The binding site on the phosphatase domain of human dual specificity protein phosphatase 7 posed a mixed chemical problem: exposed aromatic and aliphatic side chains had to be covered, while the charged residues beside them needed partners or access to water. Variants of a 90-residue helical minibinder were each compared with the best design so far, called the template. All structures and binding outcomes here were computed, not measured.

Target sequence: FPVQILPYLYLGCAKDSTNLDVLGKYGIKYILNVTPNLPNAFEHGGEFTYKQIPISDHWSQNLSQFFPEAISFIDEARSKKCGVLVHCLAGISRSVTVTVAYLMQKMNLSLNDAYDFVKRKKSNISPNFNFMGQLLDFERTLGL

Starting binder and first template: MSEREYRAERRRARFFLRLASDFVEKIRRQLERGEISEEEFEIMKEAKRELIRIAEEGKFRLTRELVRALAGPPRLLKEKIEEVKRKRRQ

Predicted complex (target, then binder):
């Protein structure tokens, strides 16, 4: 099942993104898909708003270039009073990285505090270290 | 470097040292199951030791380079460790 990070923000895996009962239960209308090739299962129905960030969970990938548009997408869901699901395949690396970046900017949290905030709610998070290095750079950019 | 900037960089270095320590413990279980070699495990421990030295010497810009290499293959990590050792000198 998706993990609630904030009242409107859910962190999950690919299976969560295809579960209509769960999406309906949590009021999720915005789905941020952080994968290069997993389909947006209900894209054609008009019920959901999608954004896809085409990044593999790989040590050579640049996810940070997408942080501004990911953060904007999550904030749009908030402004519309809708839930947003941020997911990747397993829900432990790519989606976590985006979620931590969002918390850092939105709540003015250090990387350490934002990471620990998410880890307390989902204990099995394990972003790859390339992404953690990108979050380090992001923290510096934010002046934190 | 201002005192505030120094504290922020020290916080970052300590955070990544904690993450590297957690990672080393995680892959110790892989070694116990025979999924990785003793040599691969020793390379990871050496990376952790270098993160400690970076933090102790205040060479915080090197943290990012070494942390990113932890995500890659062991042979590239070993090369990065040696590069970081050289950069720490000057």
């Amino acid at each position: 099942f998706p993990v609630q990070i904030l009242p409107y923000l859910y962190l999950g895996c690919a299976k969560d993104s295809t579960n209509l009962d769960v999406l309906g239960k949590y009021g999720i209308k915005y789905i941020l898909n952080v994968t290069p090739n997993l389909p947006n299962a209900f894209e054609h129905g008009g019920e959901f708003t999608y954004k896809q960030i085409p990044i593999s969970d790989h040590w050579s990938q640049n996810l940070s270039q997408f942080f501004p548009e990911a953060i904007s997408f999550i904030d749009e869901a908030r402004s519309k009073k809708c839930g947003v699901l941020v997911h990747c395949l397993a829900g432990i690396s790519r989606s976590v990285t985006v979620t931590v970046a969002y918390l850092m900017q939105k709540m003015n949290l250090s990387l350490n505090d934002a990471y620990d905030f998410v880890k307390r709610k989902k204990s099995n998070i394990s972003p790859n270290f390339n992404f953690m290095g990108q979050l380090l750079d992001f923290e510096r950019t934010l002046g934190l | 470097m201002s005192e505030r900037e120094y504290r922020a960089e020290r916080r970052r270095a300590r955070f990544f040292l904690r993450l590297a320590s957690d990672f080393v413990e995680k892959i110790r279980r892989q070694l116990e199951r025979g999924e990785i070699s003793e040599e691969e495990f020793e390379i990871m421990k050496e990376a952790k030791r270098e993160l400690i030295r970076i933090a102790e010497e205040g060479k915080f810009r090197l943290t990012r380079e070494l942390v990113r290499a932890l995500a890659g293959p062991p042979r590239l990590l070993k090369e990065k460790i040696e590069e970081v050792k050289r950069k720490r000198r000057q």

The first trial changed Phe23 to His in binder helix 1, and this appeared to hurt predicted binding severely. Phe23 had rested against the target's Phe129, whereas histidine found no lasting partner, and binder Glu9 lost its salt bridge to target Arg140. In this setting, the smaller, more polar ring may have been unable to settle against the target.

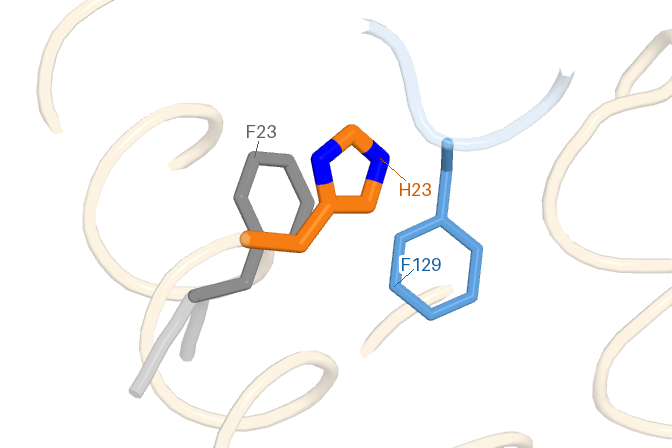
Phe23 to His beside target Phe129, with the old side chain gray, the new one orange and the target residue blue. Dashes in these pictures mark polar contacts in a single prediction; the text follows the consensus of the predictions, so the two can differ.

The next trial combined Phe16 to Ala with Phe23 to His, both in helix 1, and the predicted call was better. Ala16 gave up the ring's contacts with target Leu111, Met132 and Leu136, but His23 now lay against target Phe129 and binder Val67 reached Leu136. Only Ala16 distinguished this variant from the previous one, so it accounted for the recovery, perhaps by letting the helices seat more comfortably. Both mutations entered the template.

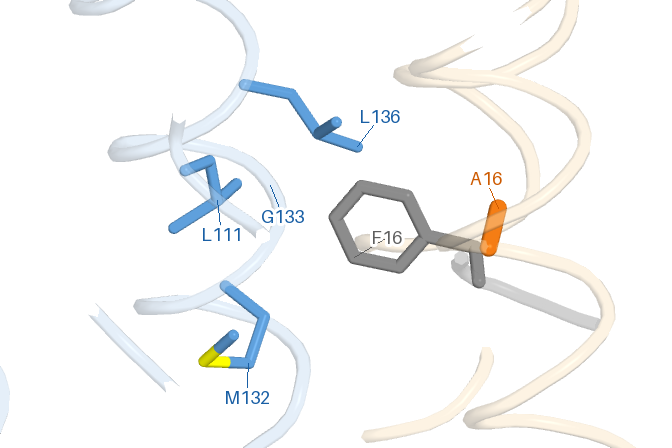
Phe16 to Ala, with target Leu111, Met132, Gly133 and Leu136.

The binder with Val67 to Ile in helix 3 and Leu76 to Ala in helix 4 was predicted to match the template. Position 67 traded target Met132 and Leu136 for Phe129, and position 76 let go of target Trp59. The hydrophobic packing apparently tolerated this rearrangement, although opposing effects could have cancelled. Neither mutation was kept.

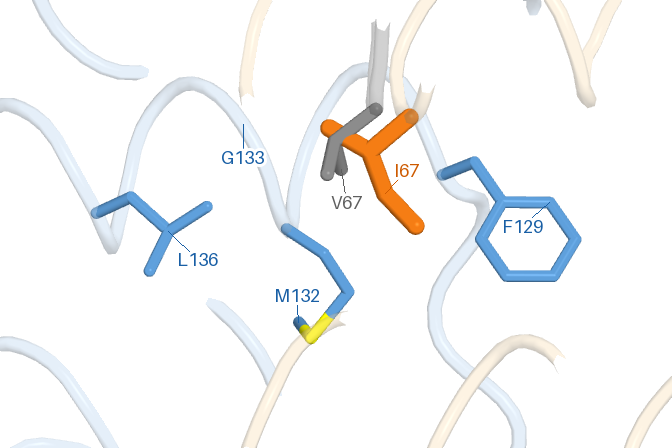
Val67 to Ile, with target Phe129, Met132, Gly133 and Leu136.

In a word, the prediction for Arg64 to Asp with Val67 to Trp, both in helix 3, was worse. Reversing the charge at 64 moved its salt bridge from target Asp137 to Arg140, while tryptophan spread over target Phe129, Met132, Gly133 and Leu136. Binder Ala71 and Leu76, however, came away from target Trp59. The bulky indole may have propped the interface open, but the two effects were not separated, and the template stood.

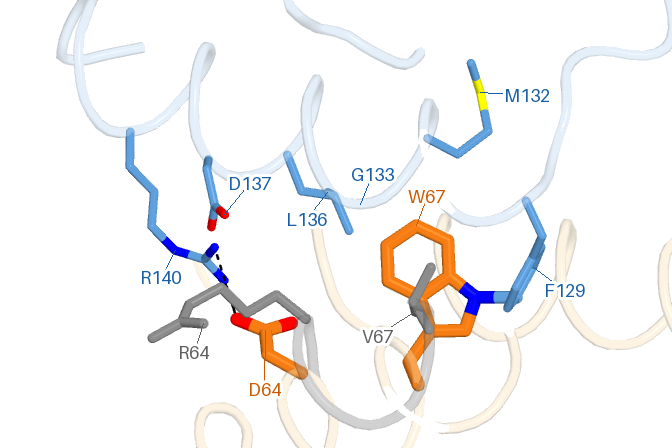
Arg64 to Asp and Val67 to Trp, with target Phe129, Met132, Gly133, Leu136, Asp137 and Arg140.

Placed in helix 1 of the template, Arg12 to Trp seemed strongly unfavorable to modelled binding. Arginine had lain along target Leu136, Glu139 and Arg140, forming a salt bridge with Glu139 and a hydrogen bond to the Leu144 backbone. Tryptophan retained only Leu136. The binder shifted, and its Glu9 and Arg11 lost their salt bridges too, suggesting that Arg12 organized a wider charged network. The mutation was dropped.

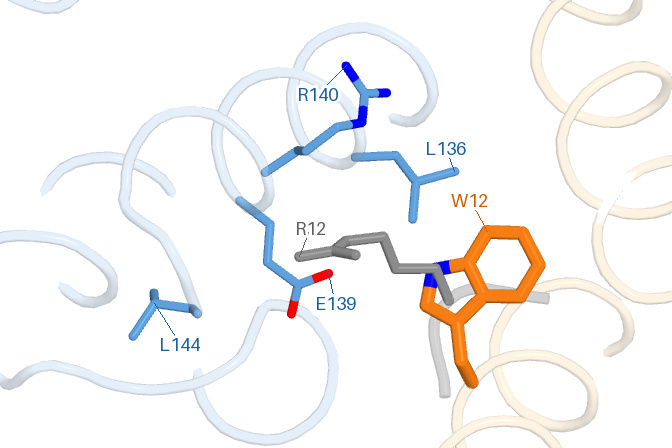
Arg12 to Trp, with target Leu136, Glu139, Arg140 and Leu144.

Arg12 to Tyr, applied to the same template, yielded a much looser predicted binder. Tyrosine also touched only target Leu136, and the bridges from binder Glu9 to target Arg140 and binder Arg11 to target Glu139 again disappeared. A smaller ring bearing a hydroxyl was apparently no substitute for a flexible, positively charged side chain, so Arg12 stayed.

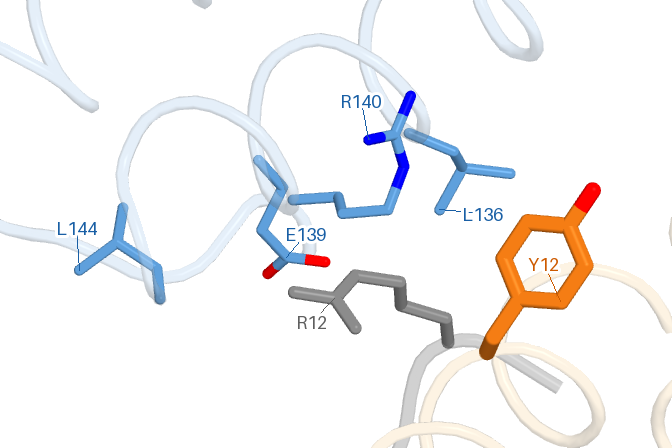
Arg12 to Tyr, with target Leu136, Glu139, Arg140 and Leu144.

Arg4 to Glu and Ile27 to Ala, made together in helix 1, appeared to hurt predicted binding. Arg4 had only grazed target Gly143, Glu4 held no contact, and position 27 had no regular partner in either form. Elsewhere, binder Arg12 lost its hydrogen bond to target Leu144, and binder Arg68 its bridge to Asp137. The mutated residues' own contacts did not explain the result, and the pair was set aside.

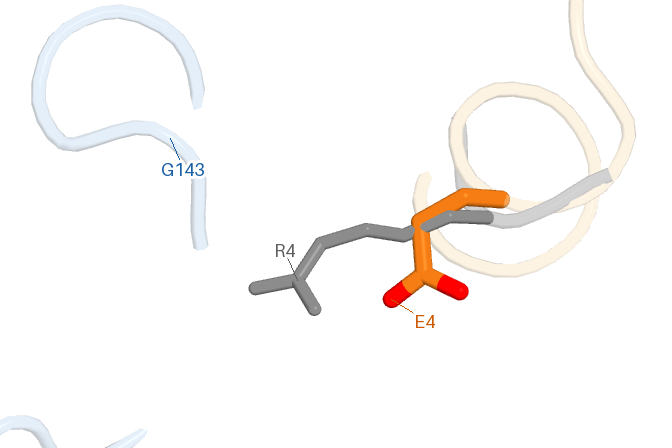
Arg4 to Glu, with target Gly143.

For Glu9 to Asp with Arg18 to His, also in helix 1, the computed call was worse. The shorter Asp9 still paired with target Arg140, but His18 lost both the hydrogen bond to target Asn112 and the salt bridge to Asp116. Histidine, short and mostly neutral, was therefore the likelier cause, though it was not tested alone. The template was unchanged.

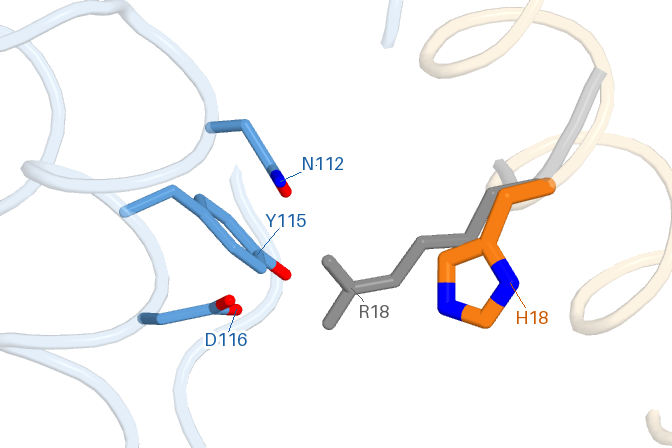
Arg18 to His, with target Asn112, Tyr115 and Asp116.

The binder with Ser37 to Thr, in a loop, was predicted to perform about as well as the template. Neither residue engaged the target, and although a few contacts changed elsewhere, a conservative swap away from the interface would be expected to matter little. Ser37 was retained.

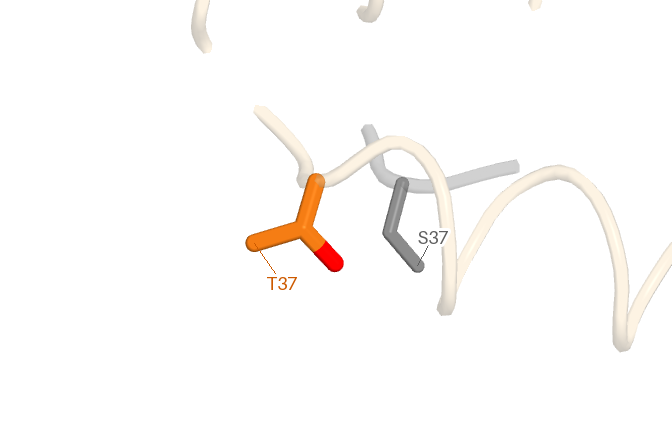
Ser37 to Thr, with no target residue near enough to be drawn.

Summed up in a word, the prediction for Arg68 to Thr in helix 3 was better. Arginine had covered target Asn130, Gly133 and Gln134 and bridged to Asp137, whereas threonine only brushed Phe129, Asn130 and Gly133. Meanwhile, binder Arg64 gained a hydrogen bond to the target's Gly133 backbone. A shorter neighbor may have given Arg64 room to settle there. Thr68 joined the template.

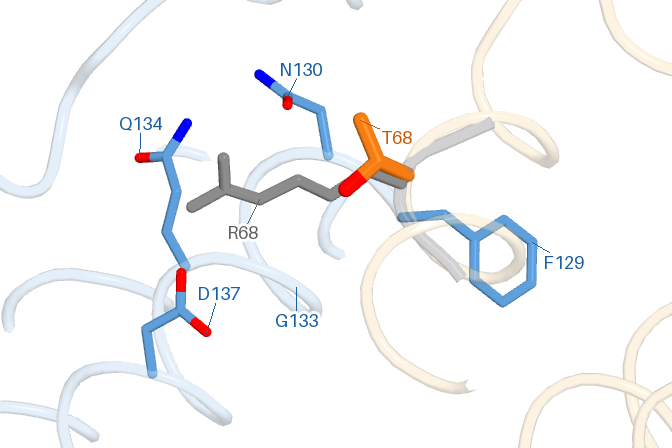
Arg68 to Thr, with target Phe129, Asn130, Gly133, Gln134 and Asp137.

In this new template, Ala20 to Val in helix 1 with Thr68 to Arg seemed inconsequential for predicted binding. Valine reached target Phe129, which alanine had not. The restored arginine hydrogen-bonded to target Asn130, while binder Arg64 lost its bond to Gly133. Added packing at 20 may have offset the reversal at 68, but neither mutation was carried forward from this trial.

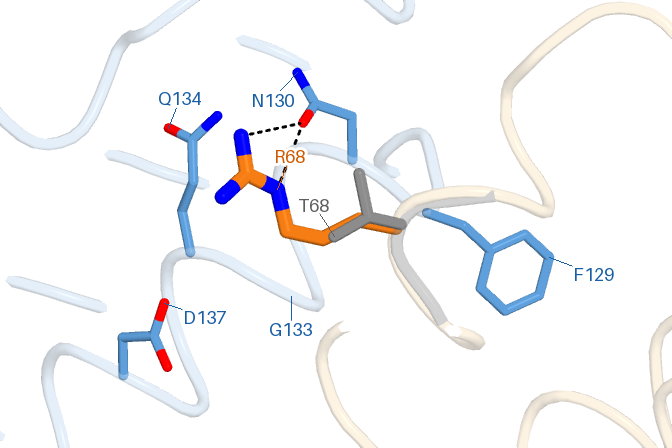
Thr68 to Arg, with target Phe129, Asn130, Gly133, Gln134 and Asp137.

Applying Arg12 to Asp together with Thr68 to Arg yielded a far looser binder in the prediction. Asp12 touched target Leu136 and paired with Arg140, but put a negative charge beside Glu139, formerly the partner of Arg12. Arg68 bridged to target Asp137, and binder Arg64 again lost Gly133. The earlier substitutions at 12 pointed to that position as the main cost, though Arg68 may have contributed. Both were discarded.

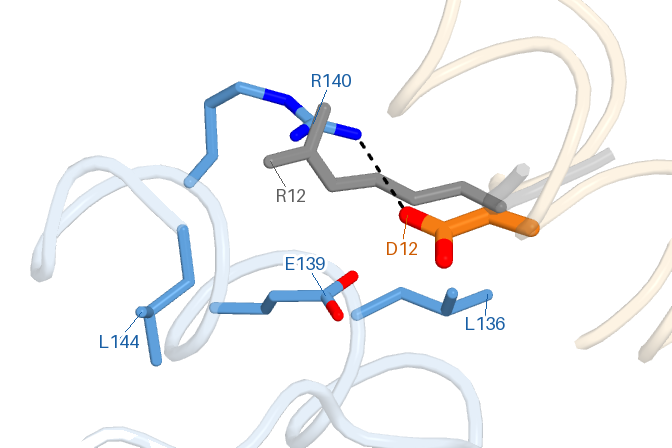
Arg12 to Asp, with target Leu136, Glu139, Arg140 and Leu144.

Val67 to Ile with Ala71 to Gly, both in helix 3, appeared not to matter for predicted binding. Ile67 kept target Phe129 but lost Met132 and Leu136. Ala71 had nestled against target Trp59, Phe129 and Asn130, while glycine only skimmed the first two. The contacts did not explain why this thinner packing was tolerated, and the template stayed as it was.

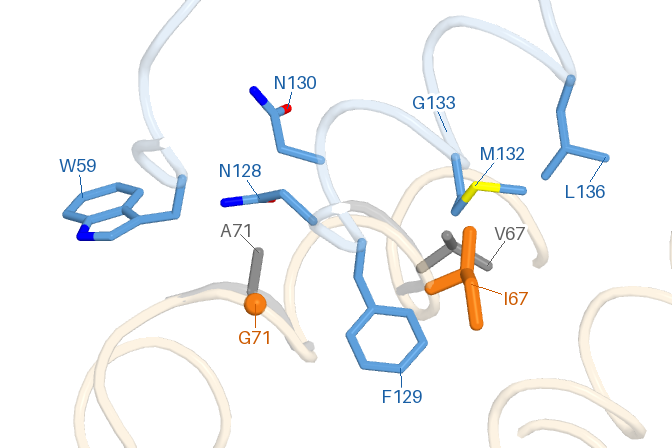
Val67 to Ile and Ala71 to Gly, with target residues including Trp59, Phe129, Asn130, Met132 and Leu136.

For Ala20 to Val in helix 1 with Gly72 to Met in the loop after helix 3, the predicted call was better. Methionine packed against target Trp59, which glycine had scarcely reached. Val20 added a light touch on target Phe129, and binder Arg4 gained a hydrogen bond to the target's Gly143 backbone. A flexible thioether side chain suits an exposed indole, making Met72 a plausible contributor, but its effect was not isolated. Both mutations were kept.

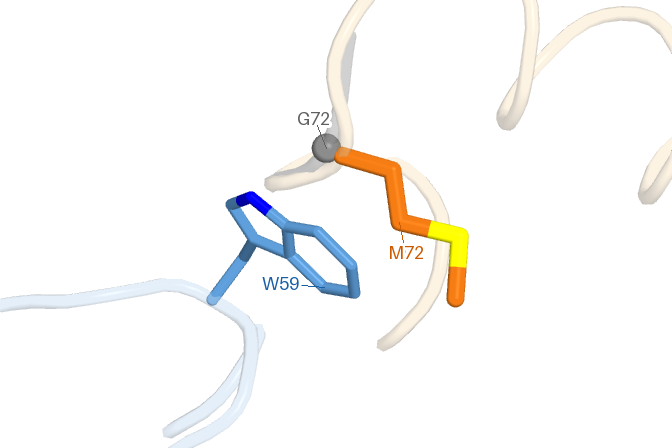
Gly72 to Met, with target Trp59.

That variant was the best overall and was predicted to bind far better than the start, with a confidently modelled interface. It carried Phe16 to Ala, Ala20 to Val, Phe23 to His, Arg68 to Thr and Gly72 to Met.

Final binder sequence: MSEREYRAERRRARFALRLVSDHVEKIRRQLERGEISEEEFEIMKEAKRELIRIAEEGKFRLTRELVTALAMPPRLLKEKIEEVKRKRRQ

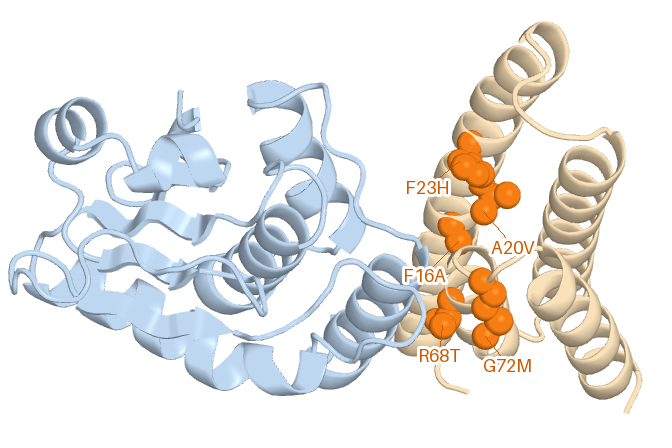
The whole final complex, with the target pale blue, the binder pale orange and side chains that differ from the start as orange spheres.

Taken together, the predictions favored charged anchors around a hydrophobic center of modest bulk. On helix 1, binder Arg12 and Arg11 paired with target Glu139, an acid at 9 with Arg140, and Arg18 with Asp116. Binder Phe15, Leu19, Val67 and Leu70 covered the target's patch around Tyr115, Phe129, Met132 and Leu136, where His23 was favored only alongside a small residue at 16. Near target Gly133 and Asp137, the preferred pairing was binder Arg64 with a short threonine at 68, while nonpolar residues at 71, 72, 73 and 76 surrounded target Trp59. The predictions argued most strongly against aromatic or acidic replacements for Arg12, and against His23 with Phe16 still present. Less certainly, because the mutations came in pairs, they disfavored His18 with Asp9, Asp64 with Trp67, and Glu4 with Ala27.